Student: The target is the UPF0102 protein Mmc1_3298 from Magnetococcales: MGFLTPKSFGEQAEDFACKMMKKKGYHILQRNARSRYGELDIIALHGEVVVFCEVKARQGAVSGSAGEAIDGRKQRQLGRLAEAWRLANPAWMAAPCRFDAVLVAREAQGWHAEIVQDAFQLGW

The starting design is a 65-residue minibinder: MTKKETRALIVRIGADILAGFLKELDGSGLKVSDDEKLEIMYEARRAAIKALREIIREARRRNGQ

Here is the predicted structure of the unmutated complex.
Amino acid sequence: MGFLTPKSFGEQAEDFACKMMKKKGYHILQRNARSRYGELDIIALHGEVVVFCEVKARQGAVSGSAGEAIDGRKQRQLGRLAEAWRLANPAWMAAPCRFDAVLVAREAQGWHAEIVQDAFQLGW
Amino acid sequence: MTKKETRALIVRIGADILAGFLKELDGSGLKVSDDEKLEIMYEARRAAIKALREIIREARRRNGQ
Repeated sequence: MGFLTPKSFGEQAEDFACKMMKKKGYHILQRNARSRYGELDIIALHGEVVVFCEVKARQGAVSGSAGEAIDGRKQRQLGRLAEAWRLANPAWMAAPCRFDAVLVAREAQGWHAEIVQDAFQLGW
Repeated sequence: MTKKETRALIVRIGADILAGFLKELDGSGLKVSDDEKLEIMYEARRAAIKALREIIREARRRNGQ
């Protein structure tokens, strides 16, 4: 099914986000991890840190509207998704973790992305 | 120590505490559902990070940092 269907804008943005993350030294562990609490876009390693990453995609320049905060409701959802993932992946239970965002934009010149490390922390 | 370094320290300490907590719980023989574990870990992680942040913020203030 997916082999015959063109990728959506969101899927293309996520593909580009992964490409940029790999270029910056991240090692992708999983994409589109689902649980009863929703879906995590990208889970990766950056050094010893397990990174839970949200991809935010838009038409237009990243710098012009980059840095929109992940709201509190989304932060709580991502926090529960991360715990669900850790329970399912006990080898990383004790690893330090962090939440990043990748801001992706489709411009006339092509795709651009900005990685925002530590986009938020639970309890911060 | 920078604010970024302080954040990294808090996150690492929190992760170590919670790994120890979950290890002890698993070894205890208590029957805890996966959903219960998830909510406990989610709340415990949030609480640990908040408490560590407050403790370290107070310590830095007393030391004029």

How does it sit?

Tutor: Every structure and outcome here is computed, not measured. The binder uses two helices. On helix 1, R7 and I10 meet target W124, while R12, A19 and L22 cover target P96, A94 and M93. On helix 2, L38 and Y42 lie against the target helix around R80, and D35, E39 and R45 form salt bridges with target R36, R80 and E83. Binder R46, I49 and R53 follow the target's tail, L122 to W124.

Student: What happens with D16S and I56F in the binder?

Tutor: The pair is predicted to be beneficial, and this mutant becomes the best design so far. Position 16 only grazes target A94 before and after, and position 56 has no lasting target contact, so the contacts don't explain the gain.

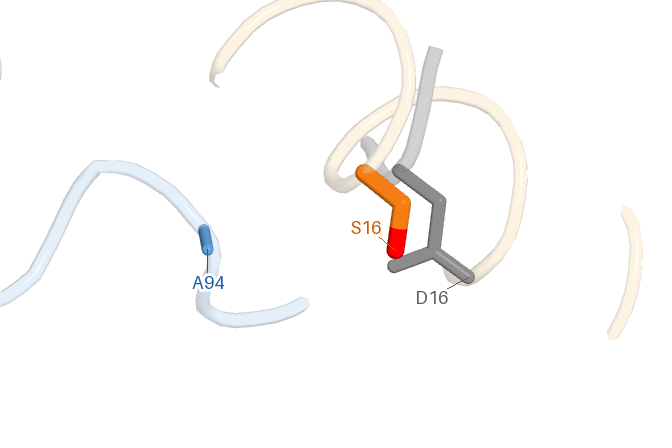
D16S beside target A94, with the old side chain gray, the new one orange and the target blue. Dashes in these pictures mark polar contacts in a single prediction; the text counts only contacts that most of the models share.

Student: With those kept, what about R45F?

Tutor: It comes out far behind in the prediction. The arginine pairs with target E83, despite the like charge of target R86 nearby. Phenylalanine cannot form that salt bridge, which may be why the mutant has no reliable placement.

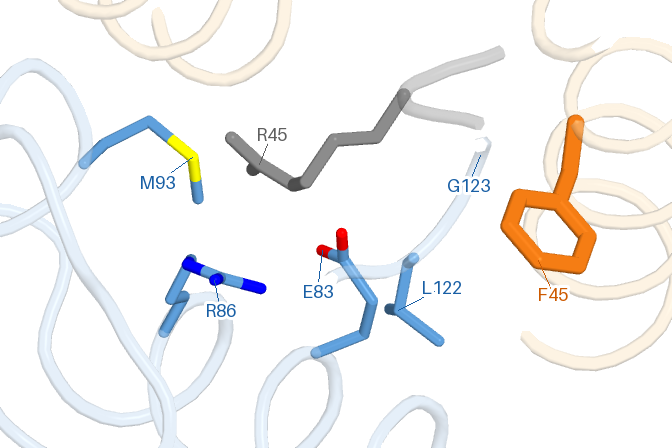
R45F laid onto the earlier design's pose, near target E83 and R86.

Student: And R12P?

Tutor: It is predicted to be strongly deleterious. Binder R12 rests on target P96, whereas the mutant's pose is uncertain. Proline lacks a backbone amide hydrogen and probably distorts helix 1.

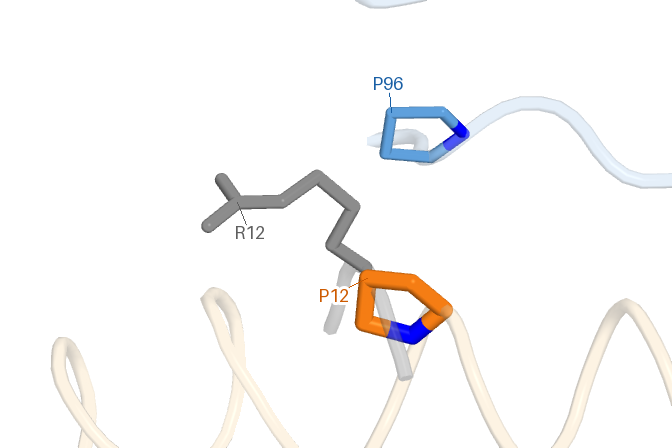
R12P beside target P96.

Student: How do Y42W and I49V fare together?

Tutor: They fall far behind in the prediction, with no clear docking. Binder Y42 fits against target G79, R80, E83 and L122, and binder I49 against target G123 and W124. Tryptophan may be too bulky or valine too short, but the effects can't be separated.

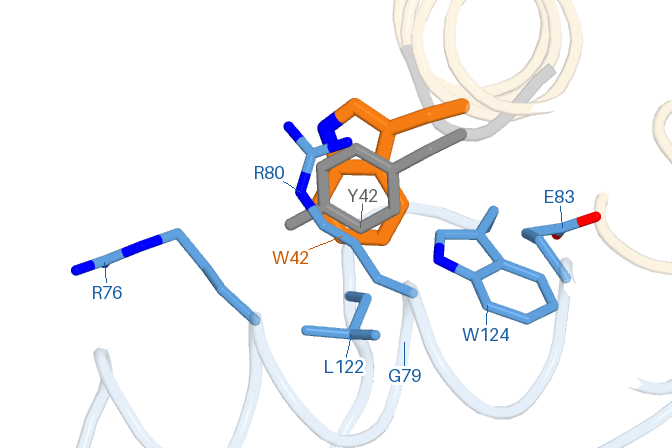
Y42W among target G79, R80, E83 and L122.

Student: What about A19S with I49E?

Tutor: This pair is predicted to be highly deleterious, and its placement is unresolved. Binder A19 touches target M93 and A94, and I49 lies on the target's tail. Both substitutions put polar groups into largely nonpolar contacts, where shedding water is probably costly.

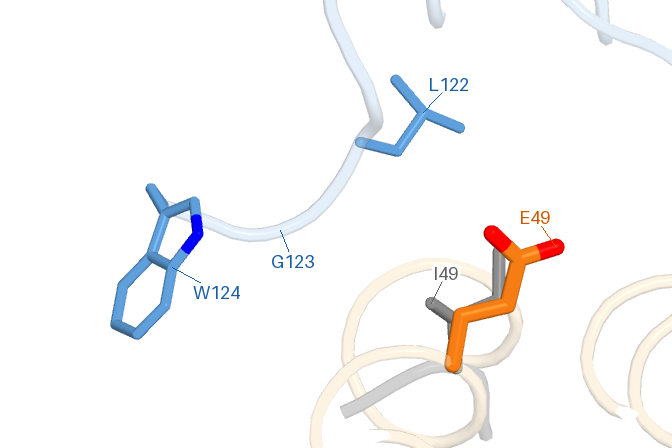
I49E near target L122, G123 and W124.

Student: And Y42Q with R45Y?

Tutor: That mutant comes out far behind in the prediction, without a dependable pose. It gives up both the ring against target G79 and R80 and the charge paired with target E83. Either loss could matter.

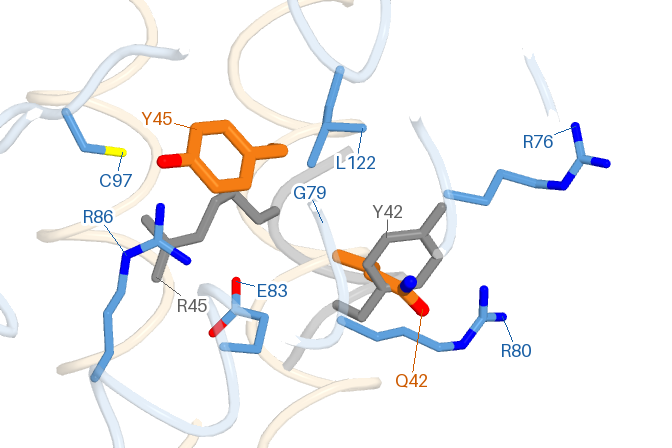
Y42Q and R45Y laid onto the earlier design's pose, near target G79, R80, E83 and R86.

Student: What does R53E do?

Tutor: It is predicted to be severely deleterious. Binder R53 lies on target W124 and hydrogen-bonds to the backbone of target G123 and W124. Glutamate cannot donate those bonds and may be repelled by backbone oxygens, which could explain why no convincing pose emerges.

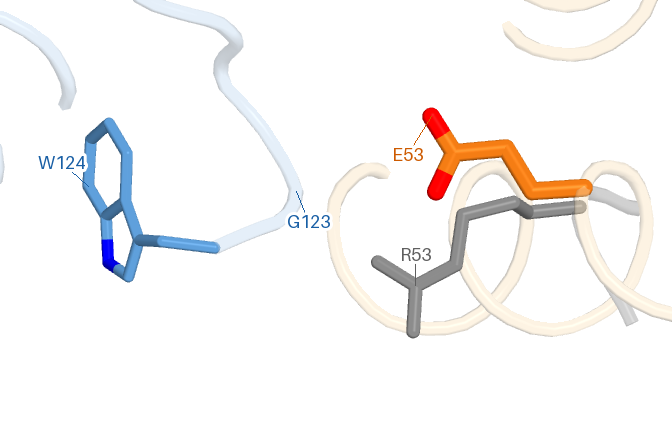
R53E beside target G123 and W124.

Student: And K37W?

Tutor: The prediction puts it far behind. Binder K37 leans on target L87, and with tryptophan the complex is ill defined. Perhaps a flexible chain fits where a broad, rigid ring cannot.

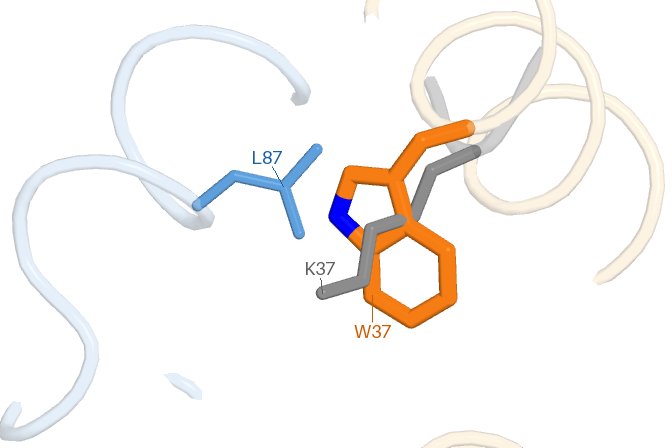
K37W laid onto the earlier design's pose, beside target L87.

Student: What about V11Y?

Tutor: It comes out ahead in the prediction and joins D16S and I56F in the best design so far. Valine touches target P96, while tyrosine reaches target Q121 and W124, plausibly covering more of the tail. Elsewhere, binder A15 and M41 pick up target A94 and E83, and binder Y42 loses target L122.

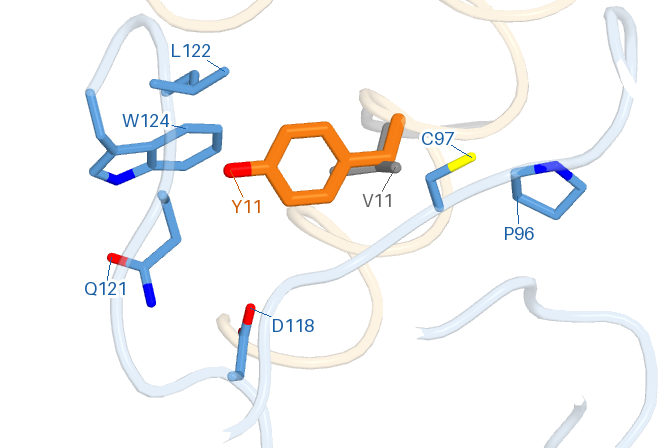
V11Y among target P96, Q121 and W124.

Student: And A59L?

Tutor: It is predicted to be beneficial and is carried forward. Neither residue holds a target contact, though binder Y42 regains target L122 and meets target E83, which binder M41 releases. Any effect of this helix 2 substitution is presumably indirect.

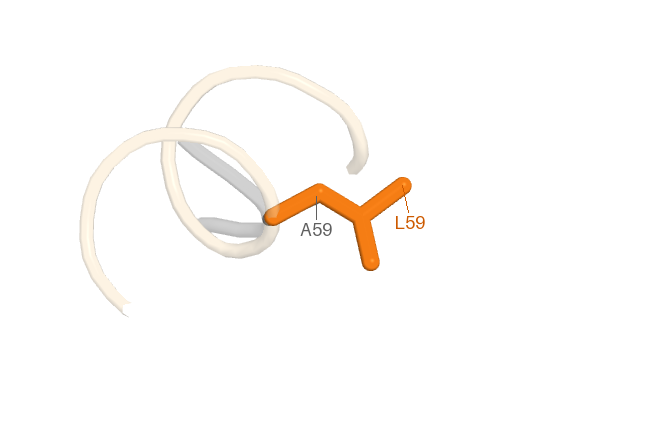
A59L, with no target residue close enough to be drawn.

Student: How does Y42Q do alone?

Tutor: It comes out behind in the prediction. Glutamine keeps target R80 and E83 but loses G79 and L122, and binder E39 loses its salt bridge to target R80. The ring seems to cover this helix surface better.

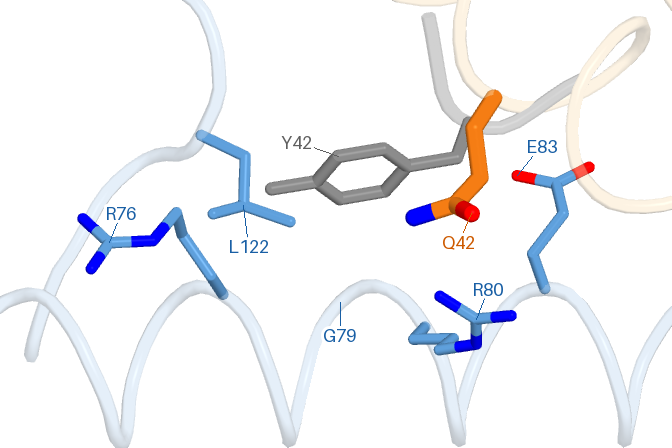
Y42Q near target G79, R80, E83 and L122.

Student: What about M41N with R46Y?

Tutor: Together they are predicted to be strongly deleterious. Marginal contacts grow closer, with N41 against target E83 and Y46 against target L122 and G123. But binder Y11, A19 and L22 lose target W124, M93 and L87 respectively, so helix 2 may gain at the expense of helix 1.

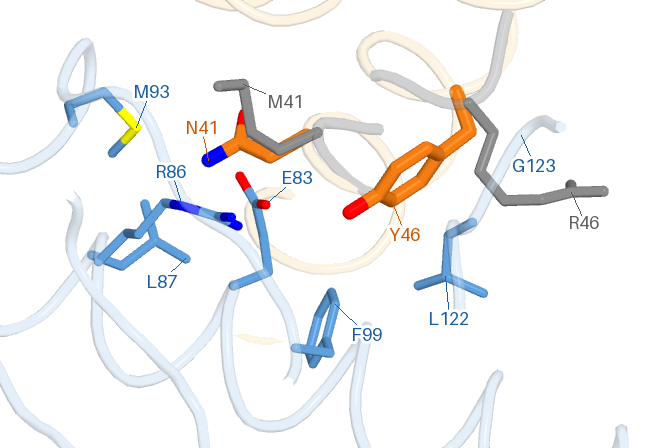
M41N and R46Y near target E83, M93, L122 and G123.

Student: And I49D?

Tutor: It lands far behind in the prediction. Isoleucine rests on target G123 and W124, whereas aspartate hardly reaches the tail. Binder R7 and I10 also lose target W124, despite a new hydrogen bond from binder Y11 to target D118. A sizeable nonpolar residue at 49 probably helps seat that tryptophan.

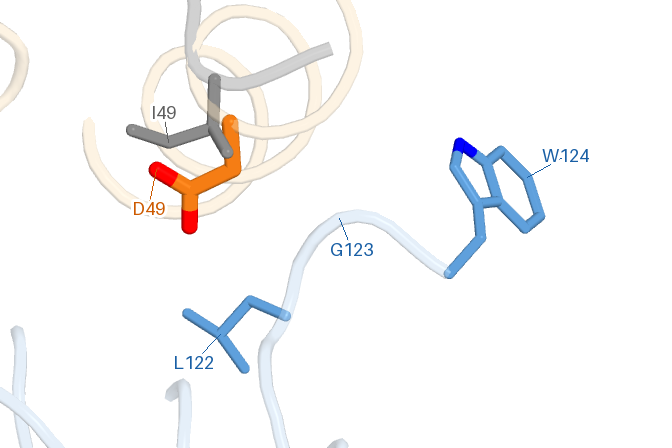
I49D beside target L122, G123 and W124.

Student: What happens with L38G and R45G?

Tutor: They are predicted to be highly deleterious, leaving no trustworthy pose. Binder L38 nestles among target Y37, R80, E83 and A84, and binder R45 pairs with target E83. Glycines remove both side chains and may also loosen helix 2.

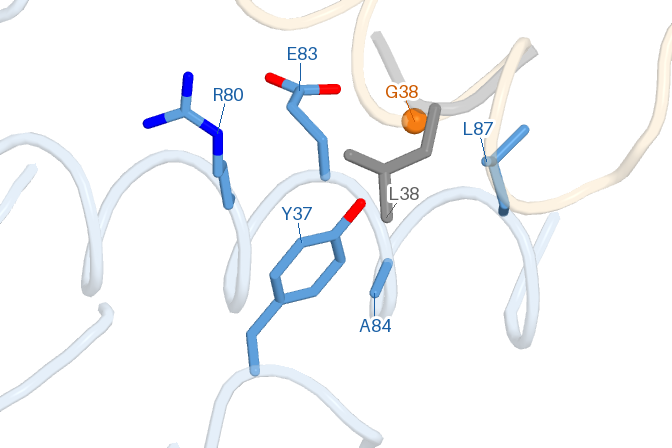
L38G among target Y37, R80, E83 and A84.

Student: And Y11V with L22R?

Tutor: This mutant comes out ahead in the prediction and becomes the best design so far. Position 11 returns to valine, trading the target's tail for P96. Binder R22 keeps leucine's contacts with target L87 and M93 and adds hydrogen bonds to the backbone of target R86 and L87. Arginine may cap that helix end while its stem supplies the packing, although L22R is not seen alone.

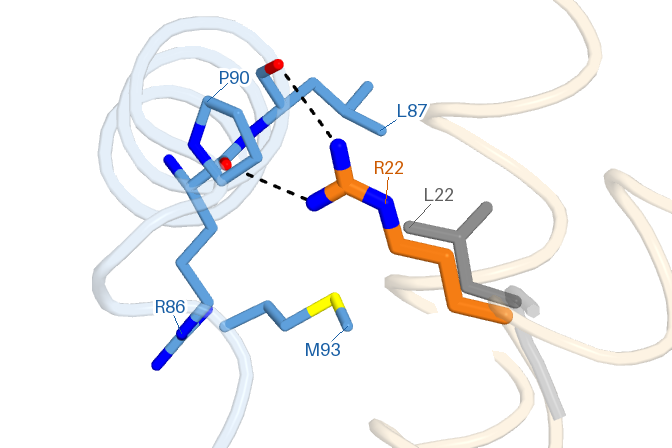
L22R near target R86, L87 and M93.

Student: What about R7H with D35V?

Tutor: The pair is predicted to be deleterious. Binder R7 now has a salt bridge to target D118 and touches W124, while histidine meets only target Q121. Valine at 35 still touches target R36 but loses the salt bridge to it and a hydrogen bond to target Y37. Either lost charge could contribute.

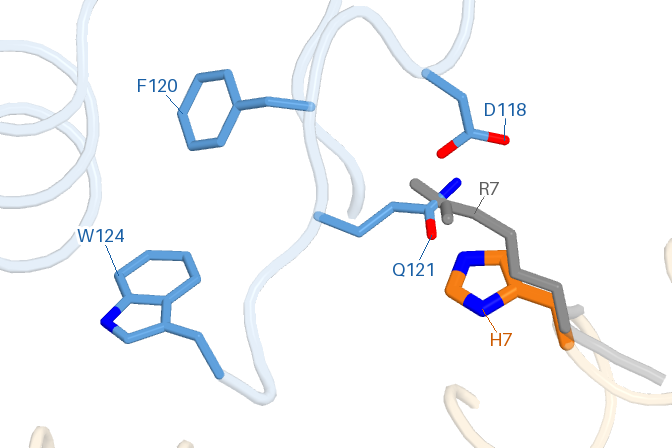
R7H near target D118, Q121 and W124.

Student: And M41S?

Tutor: It falls far behind in the prediction. Methionine only brushes target E83, and serine hydrogen-bonds to it. Yet binder R22 loses its backbone hydrogen bonds and binder A19 loses target M93. As with the mutant containing M41N, helix 1 contacts suffer, suggesting that methionine braces the binder's helices.

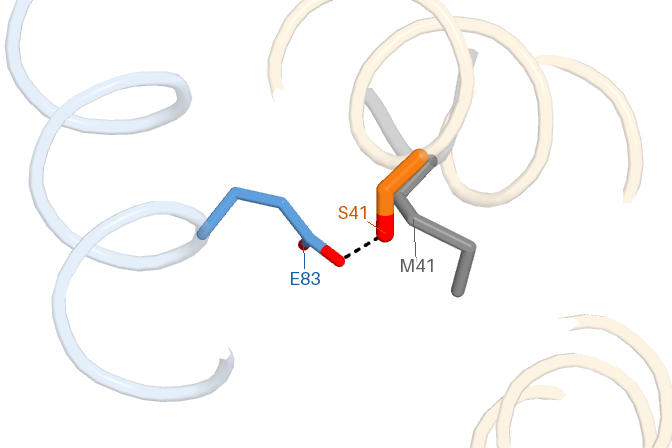
M41S beside target E83.

Student: What does Y42A do?

Tutor: It is predicted to be strongly deleterious. Tyrosine here spans target R76, G79 and R80, while alanine scarcely reaches target E83, and binder R7, V11 and R46 lose contacts too. Glutamine's milder penalty, in an earlier background, fits a need for enough bulk to cover this surface.

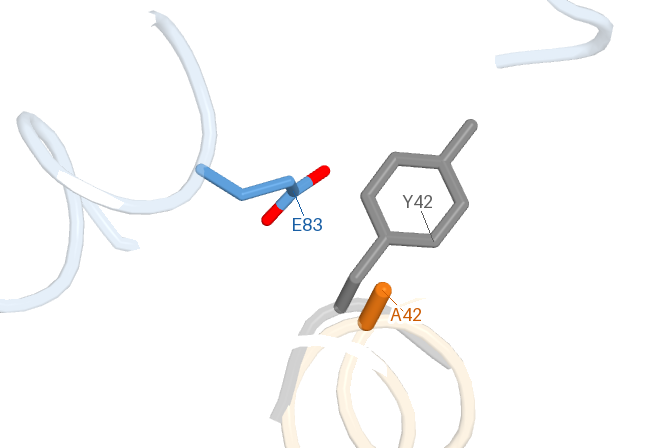
Y42A beside target E83, with the old binder laid onto the new pose.

Student: And K50Y?

Tutor: It comes out behind in the prediction. Both residues merely skim target G123, so local contacts don't explain it. Elsewhere, binder R45 gains packing against target E83, and binder R7 loses packing against target D118.

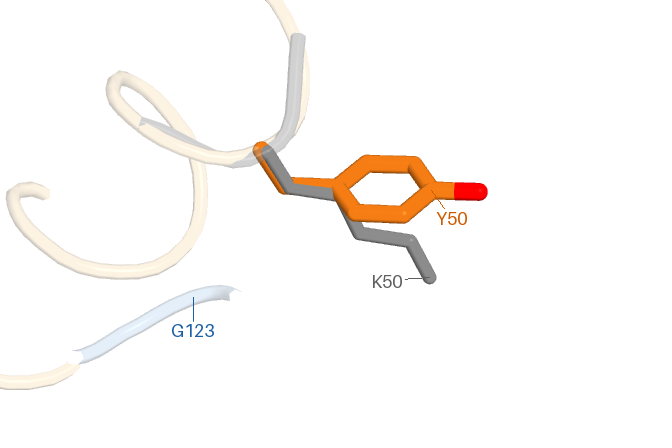
K50Y beside target G123.

Student: Which design ranks highest overall?

Tutor: The one carrying D16S, L22R, I56F and A59L, which comes out far ahead of the start in the prediction, with a confidently modelled interface: MTKKETRALIVRIGASILAGFRKELDGSGLKVSDDEKLEIMYEARRAAIKALREIFRELRRRNGQ

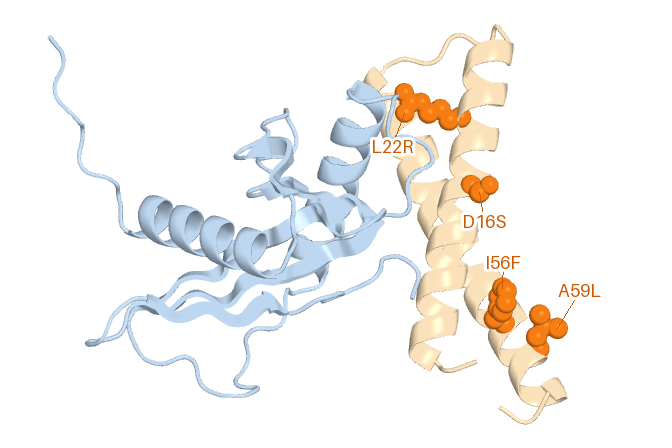
The whole final complex, with the target pale blue, the binder pale orange and side chains that differ from the start as orange spheres.

Student: So what does this target want from a binder?

Tutor: The predictions favor leucine at binder position 38 and tyrosine at 42 against the target helix, with nonpolar I49 and hydrogen-bonding R53 at the tail around target W124. They favor matched charges, especially binder R45 with target E83, and probably binder R7 and D35 with target D118 and R36. Arginine at 22 appears to suit the end of the target helix.

They also favor keeping binder K37, K50 and M41, even though the latter two hardly meet the target. They disfavor acidic residues at 49 or 53, small residues at 41 or 42, aromatics at 37 or 45, and helix breakers within the interface. A new local contact is a poor trade when the other helix loses its hold.